Researcher: A tryptophan sits on a helix of our target, the TfoX N-terminal domain-containing protein from Actinomycetes, and a nanobody is modelled against it.

The target sequence is: MSGNRELAQHVLDQVEDAADGMTLRRFFGGWALCHRGRQVGMVMDTLFVKVADDERLSWEAAGRRPFAYQAAGRTVTVRAYYSVPDEVLDDREALADLIRHAISTSSQNART

The starting nanobody is: QVQLQESGGGLVQAGGSLRLSCAASRSISSLYFLNWYRQPPGMQRELVATINNKDNTFYADSVKGRFTISRDRARNTVYLQMNSLKPEDTGVYYCNAALRAPWYRNREEYWGQGTQVTVSS

Predicted complex (target, then binder):
């Protein structure tokens, strides 16, 4: 149960100086990474981050997969979130930049 | 530094074809991703085709089956073959090269100046 928590806390620690208002919210099967209440990522078996619509193809071309889960016997694919390579999880600057970009993307797409 | 220069744009009737070329000032074998973007009138620039350093190709849904990206490593040139053109394909087409993966914000991207494609109905 706590394994995903450890990764989620690691991510939060890496980015807490990059943006104020970063929090974790318990999520069935893992943790939502939020900026001021707006989800910008999630931690499951790895970190998934929000990716802009016009960036999806480049992430797929680089071998990343969208977040997916099982519901009612079918696979649901959420093309708003893509897996982050393990080497980025240990690169504080790269991770902070990526989360700042995910924050910007979340504001643009979910703006009301 | 990489310089990119597009050519091959123009006016074409719907249903027609165009082949865009993008000449690079250095070997394209060292470039991580080679891309074609387009900017329709009054809209944001959008990625339409990508070829990675292993020559795997990826396409936006709106152009899949109609557009083909390819490269000629000997000529340092990237191509976009555009078939079955529609008025909705009208826009400025940009060649783009990136030296790093998309999860790095400093991706070391280089852009051409663009070539106009106009598809009349």
């Amino acid at each position: 149960m706590s394994g995903n928590r450890e990764l989620a806390q690691h991510v939060l620690d890496q980015v807490e100086d990059a943006a104020d208002g970063m929090t974790l919210r318990r999520f069935f099967g893992g943790w939502a990474l939020c900026h001021r209440g707006r989800q910008v990522g999630m931690v499951m078996d790895t970190l998934f981050v929000k990716v802009a619509d016009d960036e999806r193809l480049s992430w797929e071309a680089a071998g990343r997969r969208p977040f997916a889960y099982q519901a009612a016997g079918r696979t649901v694919t959420v093309r708003a979130y893509y897996s982050v390579p393990d080497e980025v999880l240990d690169d504080r600057e790269a991770l902070a930049d990526l989360i700042r970009h995910a924050i910007s993307t979340s504001s643009q797409n979910a703006r009301t | 530094q990489v310089q990119l220069q597009e050519s091959g744009g123009g006016l074409v009737q719907a249903g027609g074809s165009l082949r865009l070329s993008c000449a690079a000032s250095r070997s394209i074998s060292s470039l991580y991703f080679l891309n074609w973007y387009r900017q329709p009138p009054g809209m944001q620039r959008e990625l339409v085709a990508t070829i990675n350093n292993k020559d795997n190709t990826f396409y936006a849904d709106s152009v899949k089956g109609r557009f083909t990206i390819s490269r000629d490593r000997a000529r340092n040139t990237v191509y976009l073959q555009m078939n079955s053109l529609k008025p909705e394909d009208t826009g400025v087409y940009y060649c783009n090269a990136a030296l790093r993966a998309p999860w790095y914000r400093n991706r070391e991207e280089y852009w051409g100046q663009g070539t106009q494609v106009t598809v009349s109905s």

How do they meet?

Modeller: That tryptophan is the target's W59, with each chain numbered sequentially rather than by an antibody scheme. The binder's CDR3 covers it and reaches a second helix around A94 and D97, while CDR1, CDR2 and framework L47 lie along the target's L57 to A62. All structures and binding effects here are computed and would need checking by experiment.

Researcher: My colleague expects the first candidate, W103->Y in the binder's CDR3, to bind more poorly than the start. Is that the prediction?

Modeller: No, it is predicted to bind more strongly and becomes the running best. Tyrosine keeps the tryptophan's contacts with target W59, R64, P85 and V88, giving up A62 and L98. The binder's R105 now packs against L98 and hydrogen-bonds to H101, so the smaller ring may let the loop settle better.

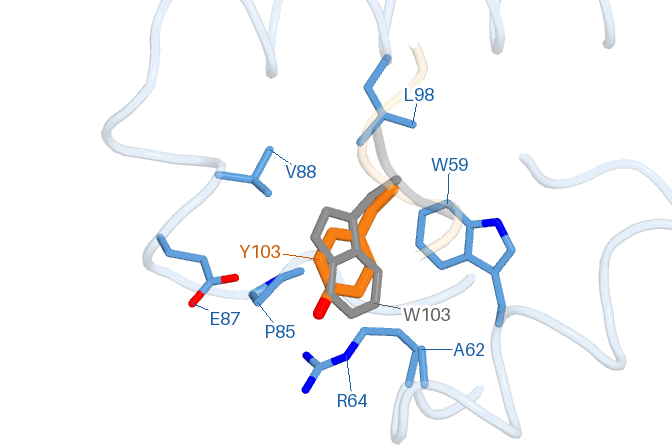
W103->Y beside target W59, R64, P85 and V88, with the old side chain gray, the new one orange and target residues blue. The close-ups each come from a single predicted structure, whose polar contacts are dashed; the discussion ignores those that don't recur across predictions.

Researcher: What's P102->E, next door, likely to do to binding?

Modeller: Likely diminish it greatly. The binder's proline rests against target S58, W59 and A62, whereas the glutamate candidate has no reliable pose. A charge probably suits this largely nonpolar patch poorly.

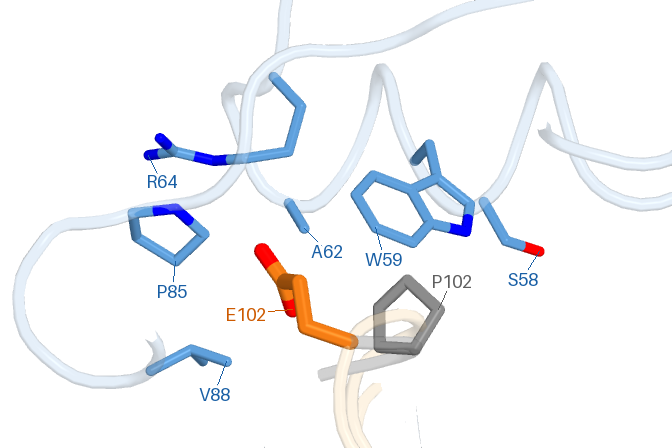
P102->E with target S58, W59 and A62.

Researcher: Tell me whether P102->K gains or loses predicted affinity.

Modeller: It loses a great deal, and again cannot be placed with confidence. Both charges fare badly, so the cause may be losing proline, whose ring restrains the backbone.

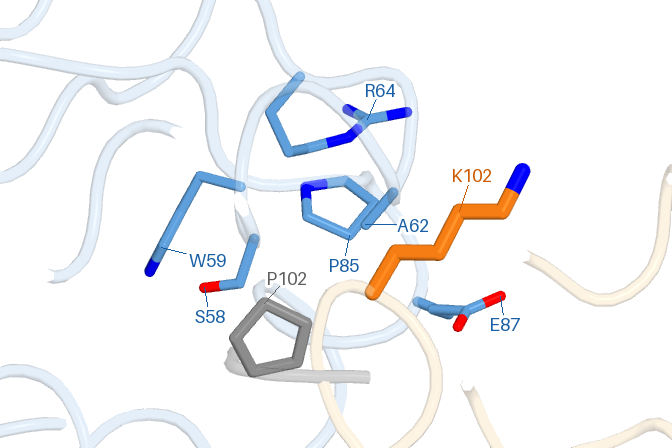
P102->K laid onto the earlier design's pose, near target S58, W59 and A62.

Researcher: Is Y104->L in CDR3 expected to bind more poorly than the running best, as my colleague thinks?

Modeller: Yes, far more poorly. The tyrosine hydrogen-bonds to target E87 and packs against V88 and A94, while leucine, shorter and without a hydroxyl, only grazes V88. The binder's R105 also trades its salt bridge to E55 for one to D97 and loses L98 and H101. Added contacts from binder Y103 to A62 and L98 apparently cannot compensate.

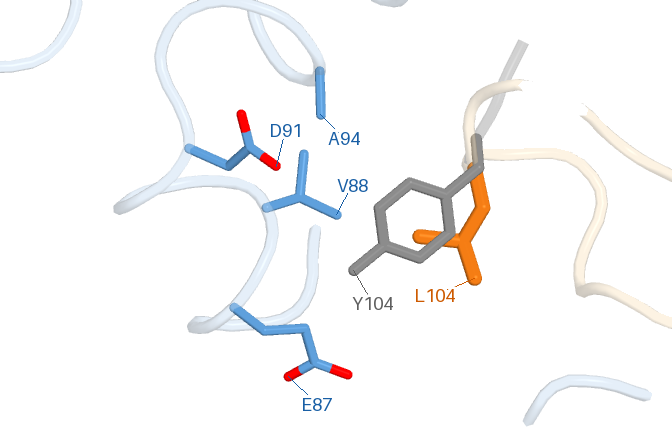
Y104->L with target E87, V88 and A94.

Researcher: What's P102->L likely to do?

Modeller: Likely weaken binding sharply. No dependable pose replaces proline's fit against target S58, W59 and A62. Leucine is nonpolar, so I infer that proline's compact shape or rigidity matters, beyond simply being uncharged.

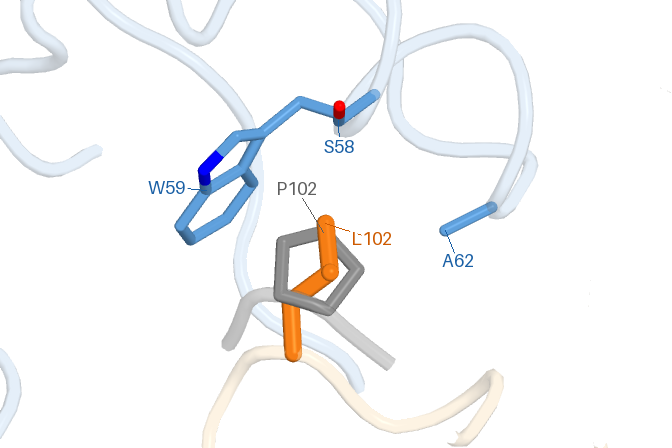
P102->L with target S58, W59 and A62.

Researcher: Does the binder gain or lose with Y59->F + L99->R?

Modeller: It gains predicted affinity, and both mutations join the running best. Binder position 59 in CDR2 only brushes target L57 with either ring, and position 99 in CDR3 has no lasting contact before or after. The contacts don't explain the gain, and this candidate cannot separate the two mutations.

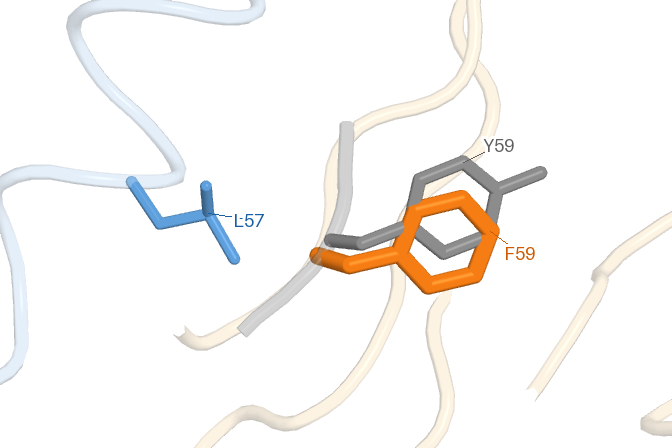
The binder's Y59->F with target L57.

Researcher: My colleague expects R105->D in CDR3 to weaken binding. Do the predictions agree?

Modeller: Yes, it is predicted to bind less well. The arginine forms a salt bridge with target E55, packs against D97, L98 and H101, and hydrogen-bonds to H101. Aspartate keeps only D97, bringing two negative charges together, which probably repel.

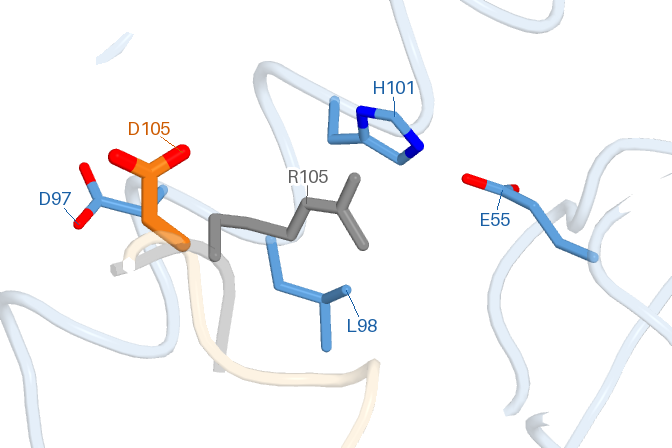
R105->D with target E55, D97, L98 and H101.

Researcher: What's L31->N in CDR1 likely to do?

Modeller: Likely enhance binding, so it is carried forward. Neither side chain holds a steady contact with the target, and the binder's Y32 and F33 lose their contacts with A62 and A61, respectively. Nothing at the interface accounts for the improvement.

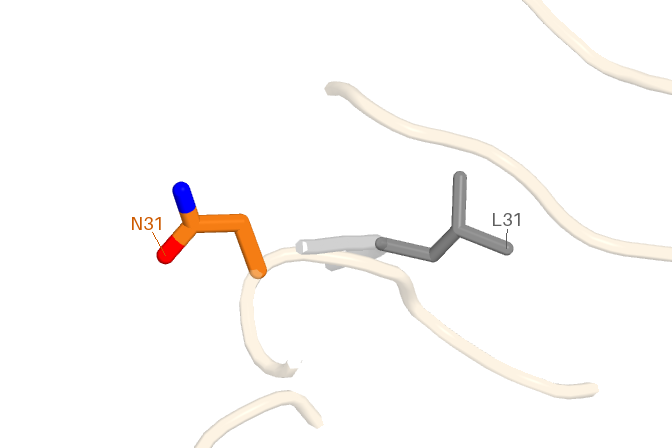
L31->N, with no target residue close enough to draw.

Researcher: Tell me whether F58->T + R105->N gains or loses affinity.

Modeller: The prediction is a heavy loss. The binder's F58 in CDR2 lies against target E60 and A61, and R105 spans E55 to H101. With both shortened, no trustworthy pose emerges, and I cannot assign the loss to either alone.

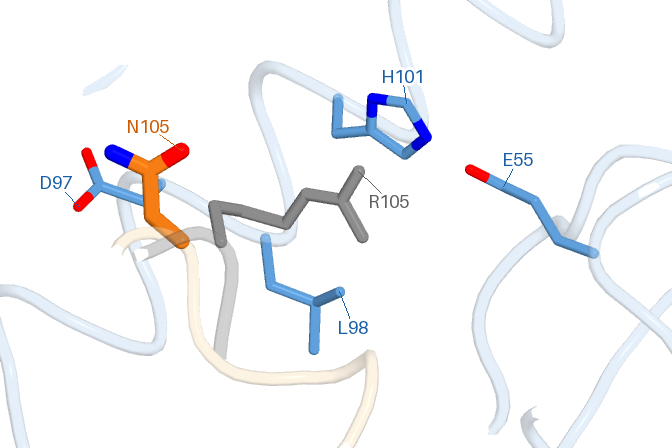
R105->N with target E55, D97, L98 and H101.

Researcher: Is my colleague right to expect poorer binding from F33->L in CDR1?

Modeller: Yes, much poorer in the model. The phenylalanine packs against target A62, and the leucine candidate has no convincing pose. Alanine's tiny side chain may need a broad, flat ring to cover it.

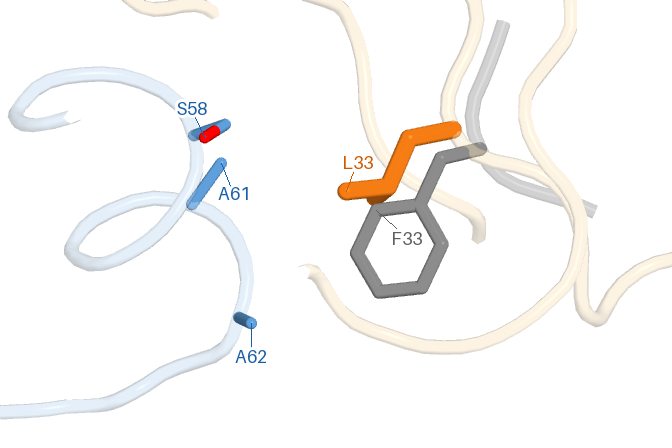
F33->L with target S58, A61 and A62.

Researcher: What's reverting the binder's F59->Y likely to do?

Modeller: Likely nothing, and F59 stays. Either ring just skims target L57, so the hydroxyl seems unimportant. This suggests that L99->R supplied the earlier paired gain, although the background now includes L31->N.

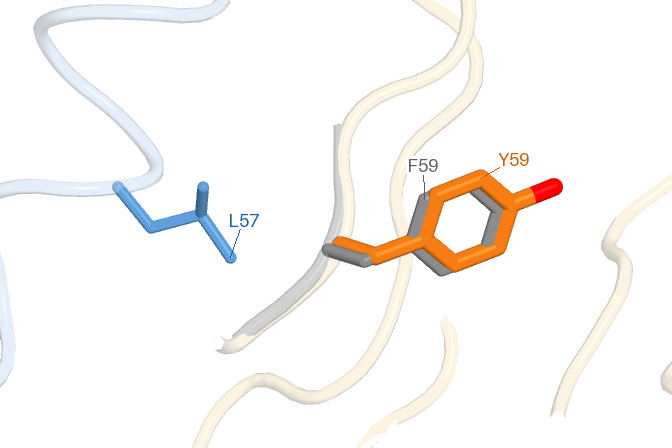
The binder's F59->Y with target L57.

Researcher: Does F33->I gain or lose affinity?

Modeller: It is predicted to lose a lot. The ring on target A62 is gone, and the pose is again uncertain. With both leucine and isoleucine faring badly, hydrophobicity alone seems insufficient here.

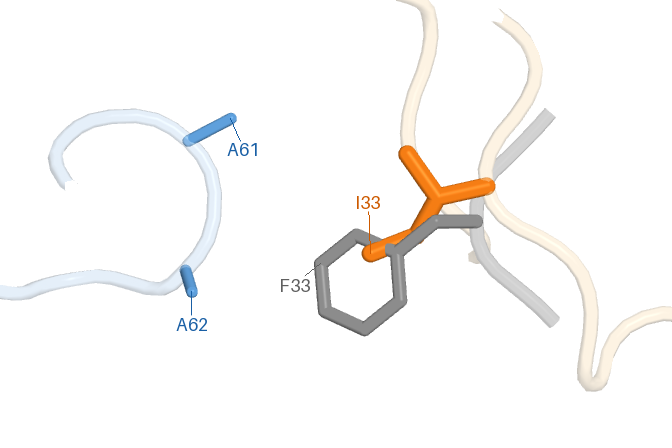
F33->I with target A61 and A62.

Researcher: My colleague thinks the binder's F58->S will bind more poorly than the running best. Is that expected?

Modeller: Yes, by a wide margin. Serine still touches target A61 but loses E60, probably leaving bare much of the helix surface the ring covers. Shrinking this position is therefore costly in the model even with R105 intact.

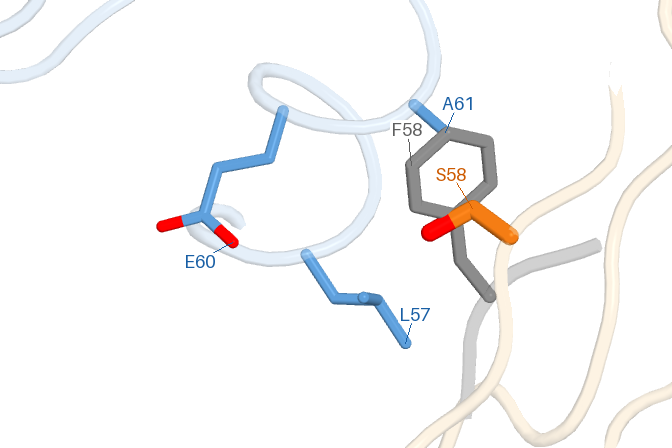
The binder's F58->S with target L57, E60 and A61.

Researcher: What's R105->Q likely to do?

Modeller: Likely little or nothing, and the running best keeps arginine. Glutamine packs against target D97 and H101 but gives up L98, the E55 salt bridge and the hydrogen bond. Those seem dispensable, so aspartate's penalty more plausibly comes from its negative charge or short reach.

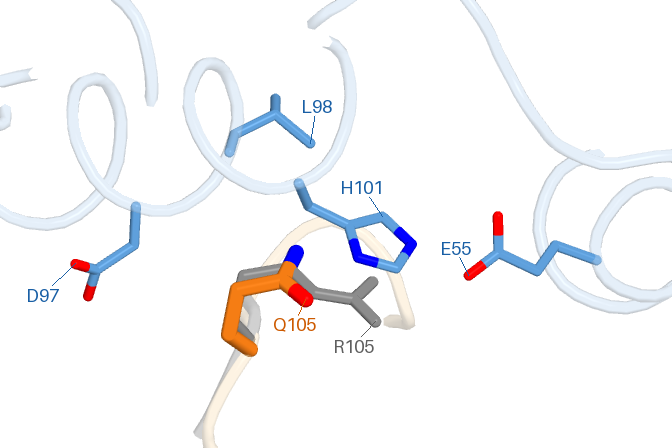
R105->Q with target E55, D97, L98 and H101.

Researcher: Tell me whether Y104->D gains or loses affinity.

Modeller: It loses substantially in the prediction. Aspartate makes no stable contact where tyrosine engages target E87, V88 and A94. The binder's P102 also loses A62, and R105 loses E55 and L98, despite new contacts elsewhere with A61, E93 and L98. The acidic surroundings may repel aspartate, but leucine's poor showing points to the missing ring and hydroxyl too.

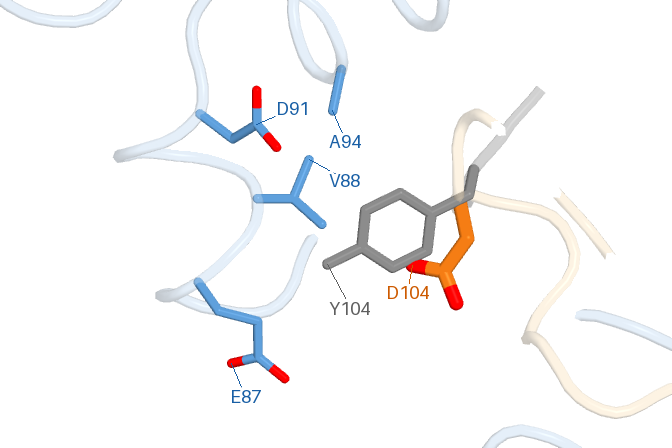
Y104->D with target E87, V88, D91 and A94.

Researcher: Is the binder's F58->W predicted to bind more poorly, as my colleague suspects?

Modeller: Yes, far more poorly. Phenylalanine fits against target E60 and A61, while the tryptophan candidate yields no credible pose. Since serine also fares badly, this spot appears to need a ring of about phenylalanine's size.

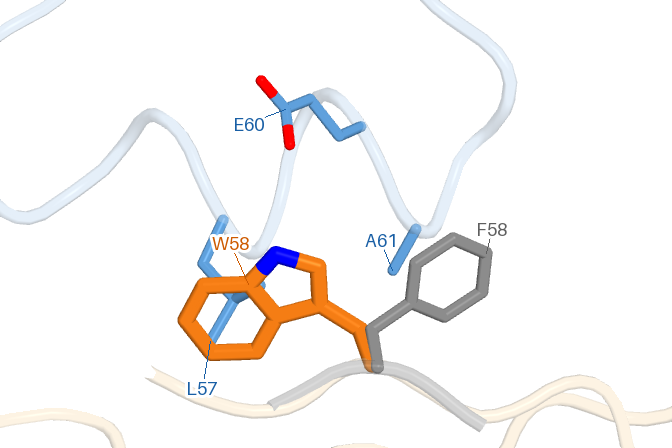
The binder's F58->W laid onto the earlier design's pose, near target L57, E60 and A61.

Researcher: Which design is best overall?

Modeller: The one carrying L31->N + Y59->F + L99->R + W103->Y. It is predicted to bind far better than the start, with a confidently modelled interface.

Its sequence is: QVQLQESGGGLVQAGGSLRLSCAASRSISSNYFLNWYRQPPGMQRELVATINNKDNTFFADSVKGRFTISRDRARNTVYLQMNSLKPEDTGVYYCNAARRAPYYRNREEYWGQGTQVTVSS

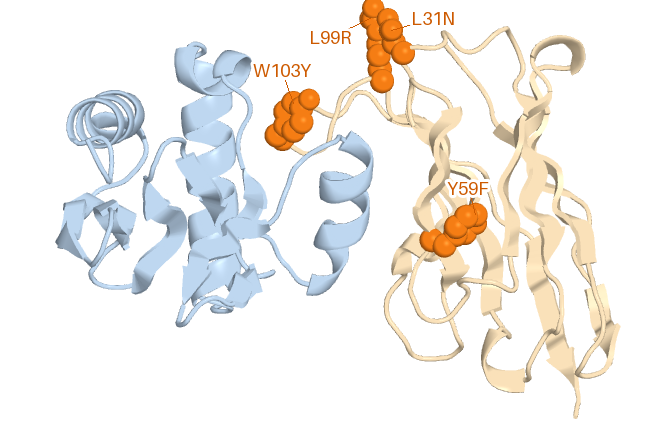
The final complex, target pale blue and binder pale orange, with side chains that differ from the start as orange spheres.

Researcher: What does this target want from a binder?

Modeller: The predictions favor a closely fitted, ring-rich surface. In CDR3, that means proline at 102 against target W59, tyrosine over tryptophan at 103 beside P85 and V88, and tyrosine at 104 to reach E87 and cover A94. Position 105 takes a long polar side chain, arginine or glutamine, along D97 and H101.

Phenylalanines at binder positions 33 and 58 cover the target's E60 to A62. The binder's L47 and T50 also pack on that helix, and N52 hydrogen-bonds to the backbone of A61, but these three are untested. Away from the contacts, the predictions favor N31 and possibly R99, for reasons that remain unclear.

They argue against replacing P102, putting aspartate at 104 or 105, using branched aliphatic residues at 33 or 104, and making the binder's F58 either smaller or larger.